The target is the UPF0102 protein DBX63_05305 from Clostridia.

Target sequence: MNRRELGALGEALALRYMQERGFVLLAKNYRALRCEIDLVLRDGKTIVFAEVKTRAASSAYGLGREAVTAAKQRNIAKAAAAYLAAYSLYDACVRFDVLEVDAANNSVTHIPGAFTL

Starting binder sequence: DNGFPIGKINLDGKTYIVVLVREDGELKLRVYSVDKKSGKLKPLDPKKDKEEYKRVLKEFREQQ

This is the structural model for those sequences.
């Protein structure tokens, strides 16, 4: 499985995981301001901007839960603001989540509020 | 420490700062204008200043 196929599988697993838990998909691979958000979801009144981290093999050392770098956090936050503006979501509560996908085991770890800026 | 600036917008001769802030335990998008006389940051209300708020965020989307 090449990198592109692995990424697509990981996003599909993550989305299914979240939908099974009542999250509503608003957008996939949203691009704005030269940045990308893997999943935009709604959880009640909260708009959730989720980063999906996929690995092909289980490893304690290759954690998808590693902190999203400060640069990546800023990029995600900029794209999130662009999303909120595009859809007139000016009063929405915002949360940034990480979804770690272990493609070898088809498992997803959801880290809600992974960064808060 | 309650805010993370993510953009600076110059529009109609005014300067604005786009920020993600923590309010009442929740993270929210906020826009501030710079008062040229005082130099203080003045929050825009997304309801009372609706059109100005929308224009600033539109420019933010396009400029960045």
């Amino acid at each position: 499985m090449n990198r592109r196929e692995l990424g697509a599988l990981g996003e599909a697993l993550a989305l299914r995981y979240m939908q099974e838990r009542g999250f509503v998909l608003l957008a996939k691979n949203y691009r704005a301001l030269r940045c990308e958000i893997d999943l935009v979801l709604r959880d009640g009144k909260t708009i959730v901007f989720a980063e999906v981290k996929t690995r092909a093999a289980s490893s304690a050392y290759g954690l998808g839960r590693e902190a999203v770098t400060a640069a990546k956090q800023r990029n995600i936050a900029k794209a999130a603001a662009a999303y909120l503006a595009a859809y007139s979501l000016y009063d929405a509560c915002v949360r940034f989540d990480v979804l770690e996908v272990d493609a070898a085991n088809n498992s997803v770890t959801h880290i809600p509020g992974a960064f808060t800026l | 420490d309650n805010g993370f600036p993510i953009g600076k917008i110059n529009l109609d001769g005014k300067t604005y700062i786009v920020v993600l802030v923590r309010e009442d335990g929740e993270l929210k998008l906020r826009v501030y204008s710079v008062d040229k006389k005082s130099g203080k940051l003045k929050p825009l209300d997304p309801k009372k200043d609706k059109e100005e708020y929308k224009r600033v965020l539109k420019e933010f989307r396009e400029q960045q």

All structures and effects described here are predictions from a model, and none has been checked by experiment.

The first mutant changes F to Y at binder position 4 and is predicted to be tolerated, scoring about level with the template (the best design so far, here the starting one). Both rings pack from the binder's first strand against target R74 and L117. The added hydroxyl brings no new contact, and the template stays unchanged.

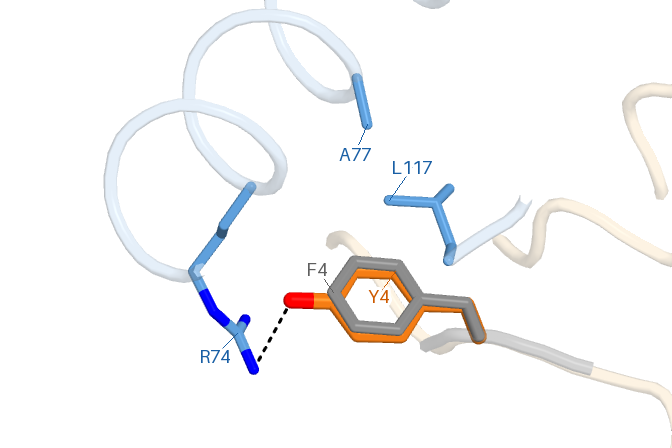
F to Y at position 4 beside target R74, A77 and L117, with the old side chain gray, the new one orange and target residues blue. Dashes in these pictures mark polar contacts in a single prediction; the text counts only contacts that most of the models share.

Mutating F to N at position 60, in the binder's helix, is predicted to be severely damaging. F60 lies against target L33, K78 and A81, and with asparagine the model finds no reliable arrangement of the complex. A small polar amide probably cannot replace the ring's broad nonpolar surface.

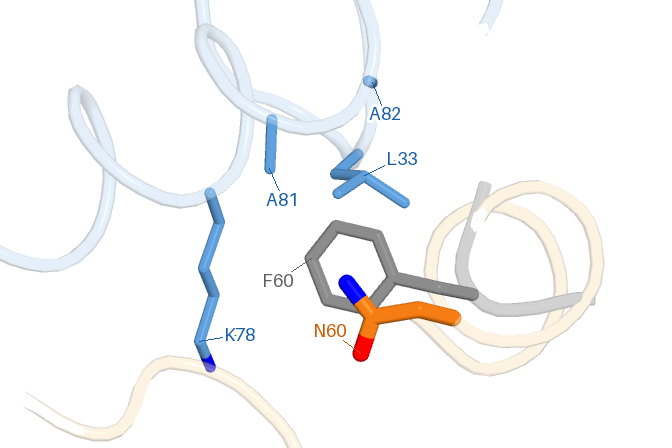
F to N at position 60, with target L33, K78, A81 and A82.

With L to I at position 29, the binder is predicted to bind far worse. L29, on the third strand, packs against target L84, whereas the mutant has no dependable placement. The two side chains are equally large and similarly hydrophobic, so shape is the likely issue: isoleucine branches one carbon closer to the backbone.

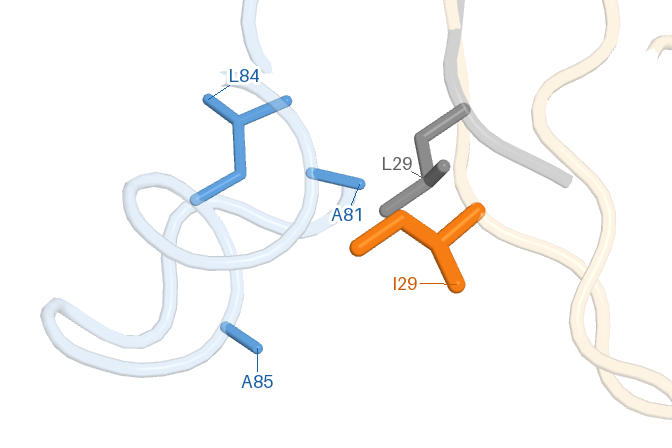
L to I at position 29, near target A81, L84 and A85.

F to K at position 60 is greatly inferior by the score. The model again cannot dock the binder with confidence. Lysine has a long hydrocarbon stem, but it lacks the flat ring that covers target L33 and A81, and it would bring a positive charge near target K78. Together with the asparagine result, this suggests a need for nonpolar bulk.

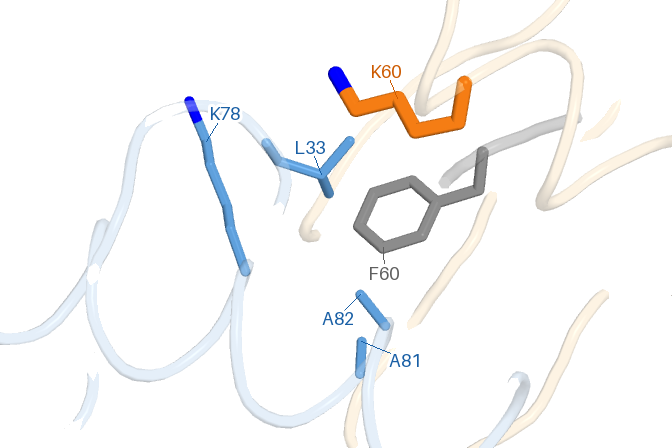
F to K at position 60, with target L33, K78, A81 and A82.

Changing R to L at position 61 is predicted to be advantageous. From the binder's helix, arginine packs against target A82 and A86; leucine keeps both and adds A85. Alanines offer methyl groups and no countercharge, so a nonpolar partner plausibly suits them better.

Contacts also shift elsewhere. Binder F4 gains target A77 and binder P46 gains target Y90, while binder L20 loses target F96 and L117 and binder K54 leaves target Y90. This mutant becomes the template.

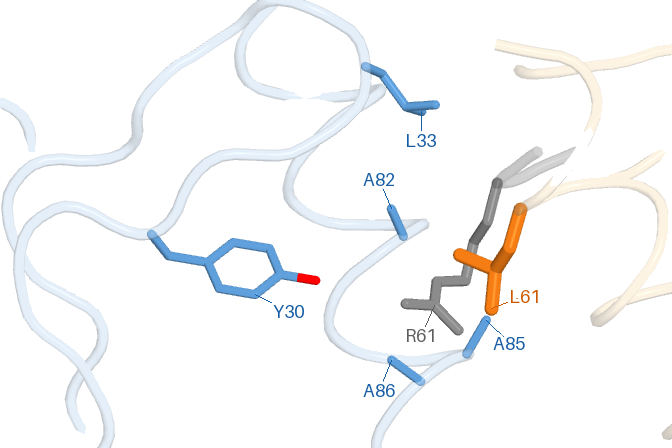
R to L at position 61, among target Y30, L33, A82, A85 and A86.

A double mutant, L to I at position 27 and L to A at position 29, is predicted to be highly damaging. In the template, L27 forms a backbone-to-backbone hydrogen bond with target V94 and packs against target V94 and F96, while L29 contacts target A81 and L84. No credible complex emerges for the mutant. Reshaping one leucine and shortening the other may undermine the third strand's packing, but their shares cannot be separated.

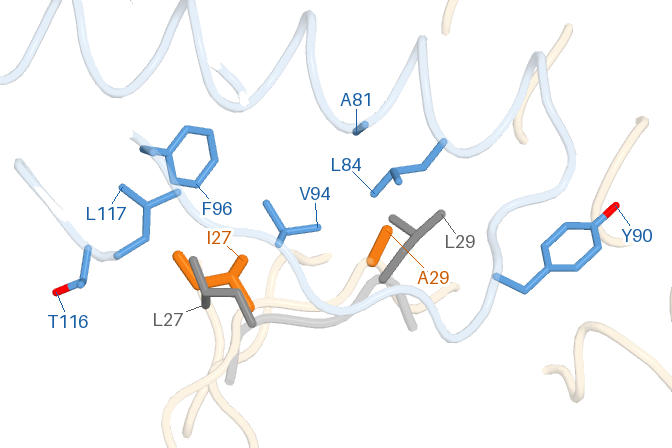
L to I at position 27 and L to A at position 29, with target A81, L84, Y90, V94, F96, T116 and L117.

The mutation R to L at position 22 is predicted to weaken binding sharply. R22, on the second strand, hydrogen-bonds to the backbone of target T116, and the leucine mutant's position on the target is uncertain. Leucine's side chain cannot donate a hydrogen bond, which probably explains why a swap that helps at position 61 is costly here.

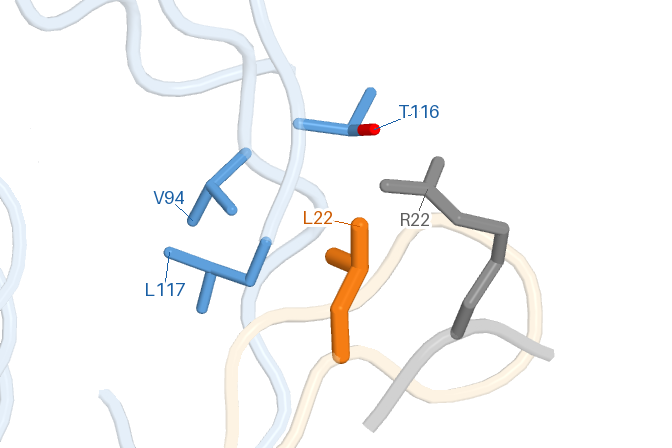
R to L at position 22, near target V94, T116 and L117.

Also on the second strand, L to K at position 20 is far inferior by the score. L20 rests against target A77, and with lysine the model settles on no convincing binding mode. The likely cost is placing a charged group against a nonpolar surface, where it would lose water without gaining a partner.

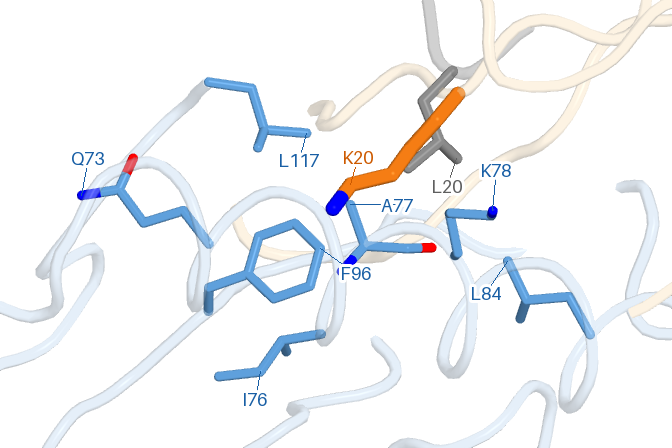
L to K at position 20, laid onto the template's pose, with target Q73, I76, A77, K78, L84, F96 and L117.

L to F at position 57, in the helix, is predicted to bind worse. Both residues pack against target A85 and Y90. Binder L20 regains target F96 and L117 and binder L27 picks up target T116, while binder P46 loses target Y90. The larger ring may nudge the binder into a poorer fit, although the contacts do not clearly explain the decline. Gaining contacts does not guarantee a better design.

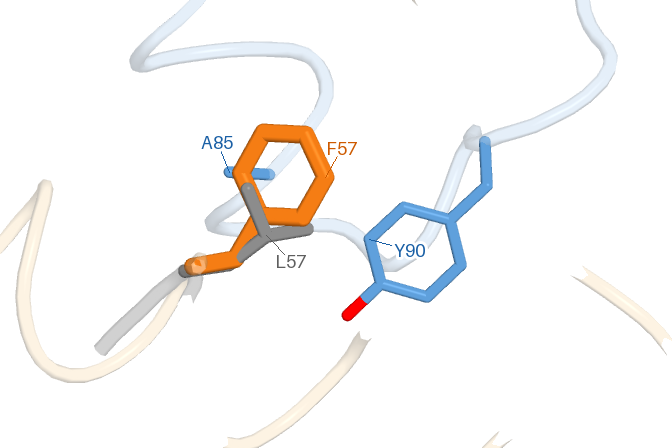
L to F at position 57, beside target A85 and Y90.

Replacing L with G at position 27 is predicted to be very damaging, and no trustworthy complex is obtained. Glycine could in principle keep the backbone hydrogen bond to target V94, but it has no side chain to pack against target V94 and F96. Its flexibility may also loosen the strand.

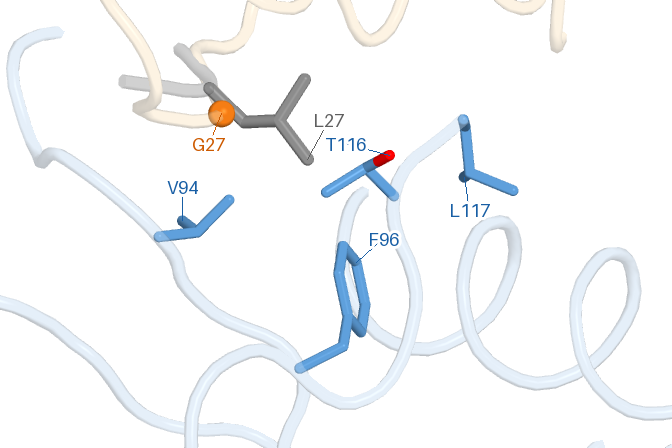
L to G at position 27, with target V94, F96, T116 and L117.

The mutant with L to A at position 27 is predicted to bind much worse, and its docking is likewise unresolved. Alanine restrains the backbone more than glycine does, so flexibility alone is an unlikely explanation for both results. A methyl group appears too short to replace leucine against target V94 and F96.

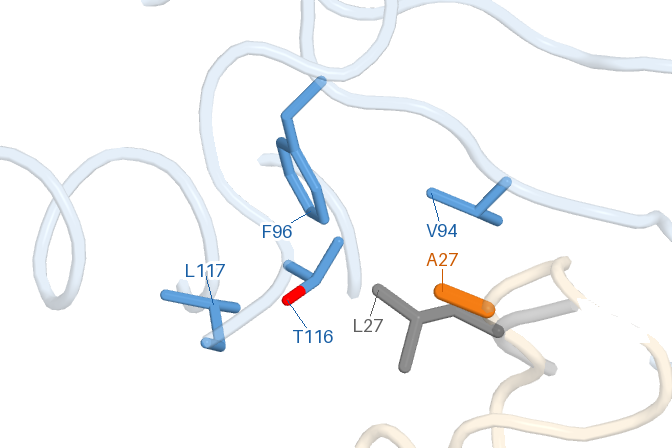
L to A at position 27, with target V94, F96, T116 and L117.

I to V at position 6, on the first strand, is superior by the score. Valine is one carbon smaller but touches the same target residues, A77, K78 and A81. Elsewhere, binder L29 gains target A85, and binder R30 forms a hydrogen bond to the backbone of target Y90. The smaller side chain may let the sheet settle more comfortably against the target helix. V6 joins L61 in the template.

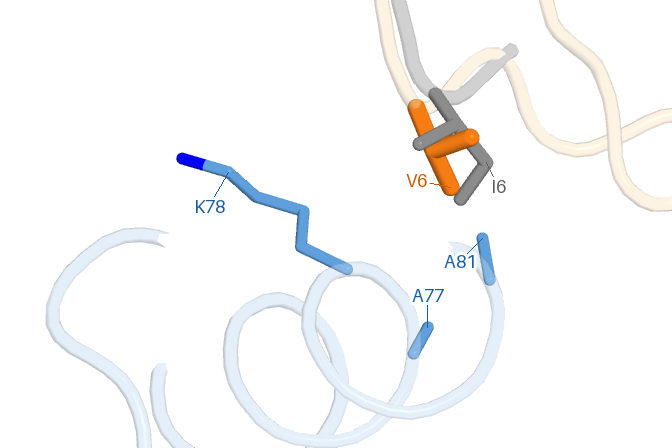
I to V at position 6, against target A77, K78 and A81.

Combining R to Q at position 22 with L to V at position 27 is predicted to be strongly damaging. Glutamine loses arginine's hydrogen bond to the backbone of target T116 and only grazes target T116 and L117. Valine keeps the backbone bond to target V94 and the packing on target V94 and L117, but no longer reaches target F96.

Binder L20 gains target L117, which evidently does not compensate. Both new side chains seem too short for their sites, though neither can be blamed alone.

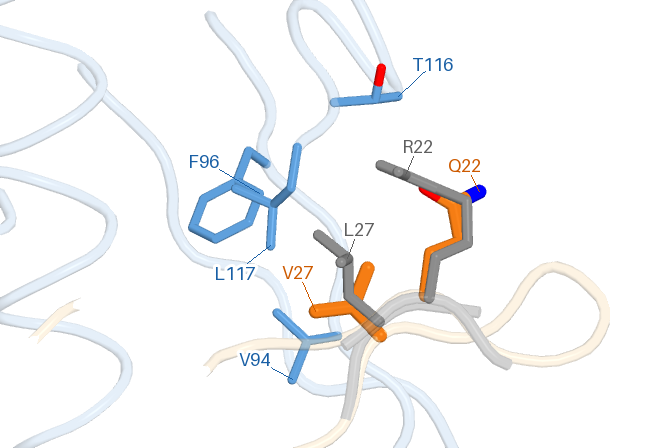
R to Q at position 22 and L to V at position 27, with target V94, F96, T116 and L117.

E to V at position 23 is predicted to be tolerated, leaving the score essentially unchanged. Neither residue makes a lasting contact with the target from this second-strand site. The hydrogen bond from binder R30 to target Y90 disappears at no evident cost, suggesting that it is dispensable. The template keeps E23.

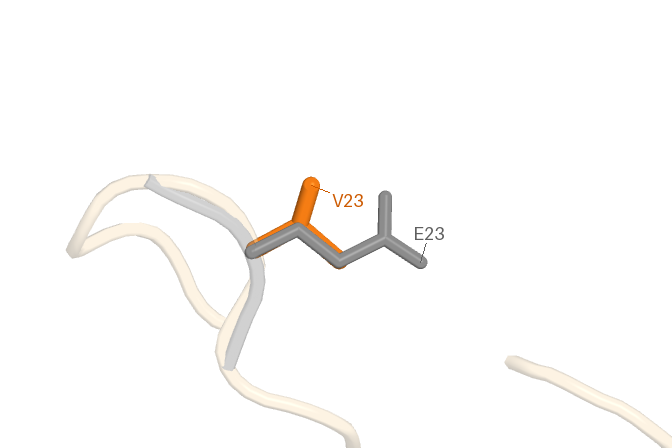
E to V at position 23, with no target residue close enough to be drawn.

Reversing a charge in the helix, K to E at position 54, is neutral by the score. K54 has no persistent target contact in the template, and glutamate merely brushes target Y90. Charge seems to matter little at this edge of the interface, and the mutation is not carried forward.

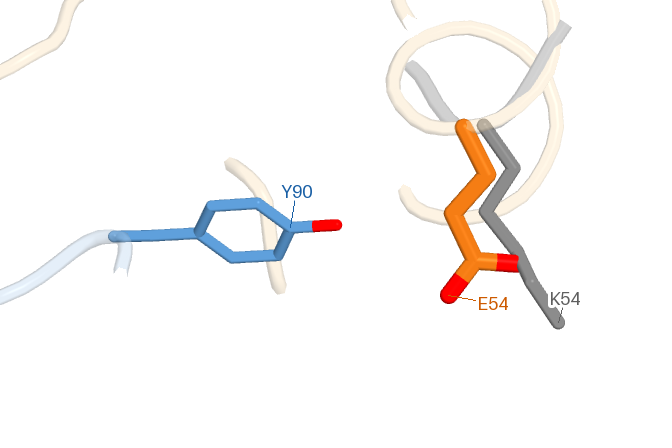
K to E at position 54, near target Y90.

The pairing of D to S at position 1 and F to Y at position 4 is predicted to bind better. Position 1 has no stable target contact before or after, and Y4 packs against target R74, A77 and L117 just as F4 does, so the contacts do not explain the gain. Y4 alone was neutral on the starting design, but the template has since changed and S1 is not tried alone. The credit goes to the pair, and both enter the template.

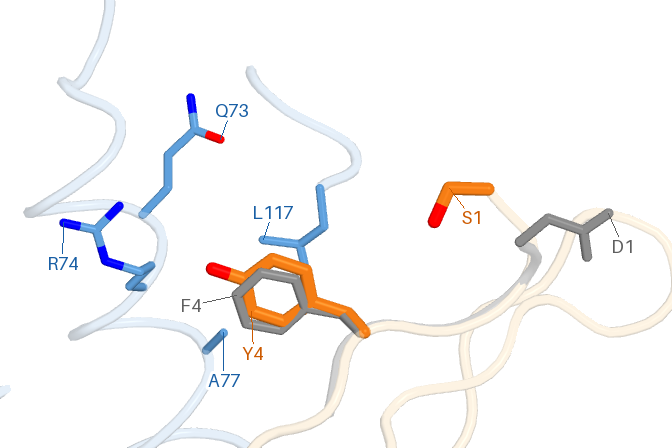
D to S at position 1 and F to Y at position 4, with target Q73, R74, A77 and L117.

L to Y at position 61 is predicted to be tolerated, with no clear gain or loss. Tyrosine covers the same target A82, A85 and A86 as leucine. The site appears to accept either an aliphatic or an aromatic surface, and the template retains L61.

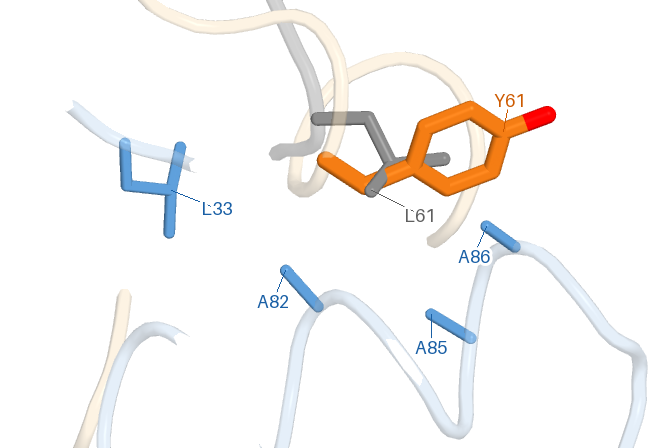
L to Y at position 61, with target L33, A82, A85 and A86.

The best design overall carries D to S at position 1, F to Y at position 4, I to V at position 6 and R to L at position 61. It is predicted to bind far better than the starting design, and its interface is modelled with confidence.

Final binder sequence: SNGYPVGKINLDGKTYIVVLVREDGELKLRVYSVDKKSGKLKPLDPKKDKEEYKRVLKEFLEQQ

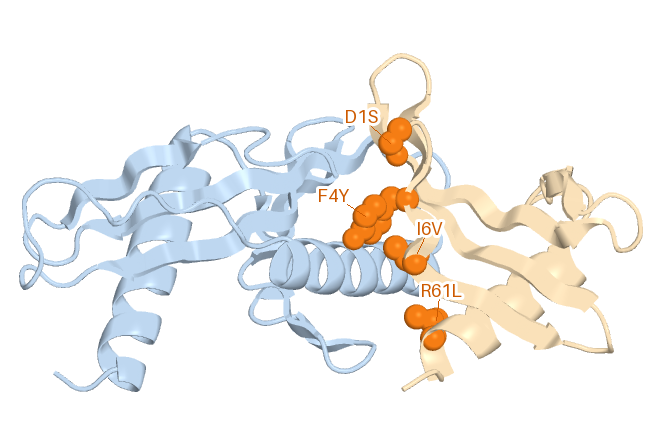
The whole final complex, with the target pale blue, the binder pale orange and the side chains that differ from the start as orange spheres.

The predictions favor a binder that covers the target's alanine-rich helix with well-fitted, largely nonpolar side chains. On the binder's sheet, that means an aromatic ring at position 4, valine in preference to isoleucine at 6, and leucines at 20 and 29. On its helix, it means phenylalanine at 60, leucine at 57, and leucine or tyrosine at 61, facing target A82, A85 and A86. Binder P46, Y53 and L57 pack around target Y90.

Beside this patch, the predictions favor leucine at binder position 27, whose backbone pairs with target V94 while its side chain reaches target F96. They also favor arginine at 22, which hydrogen-bonds to the backbone of target T116.

The changes to avoid, according to the model, are polar or charged residues at binder position 60, lysine at 20, shorter side chains at 22 or 27, isoleucine at 29 and phenylalanine at 57. Positions 23 and 54 accept the substitutions tried and appear to contribute little to the interface.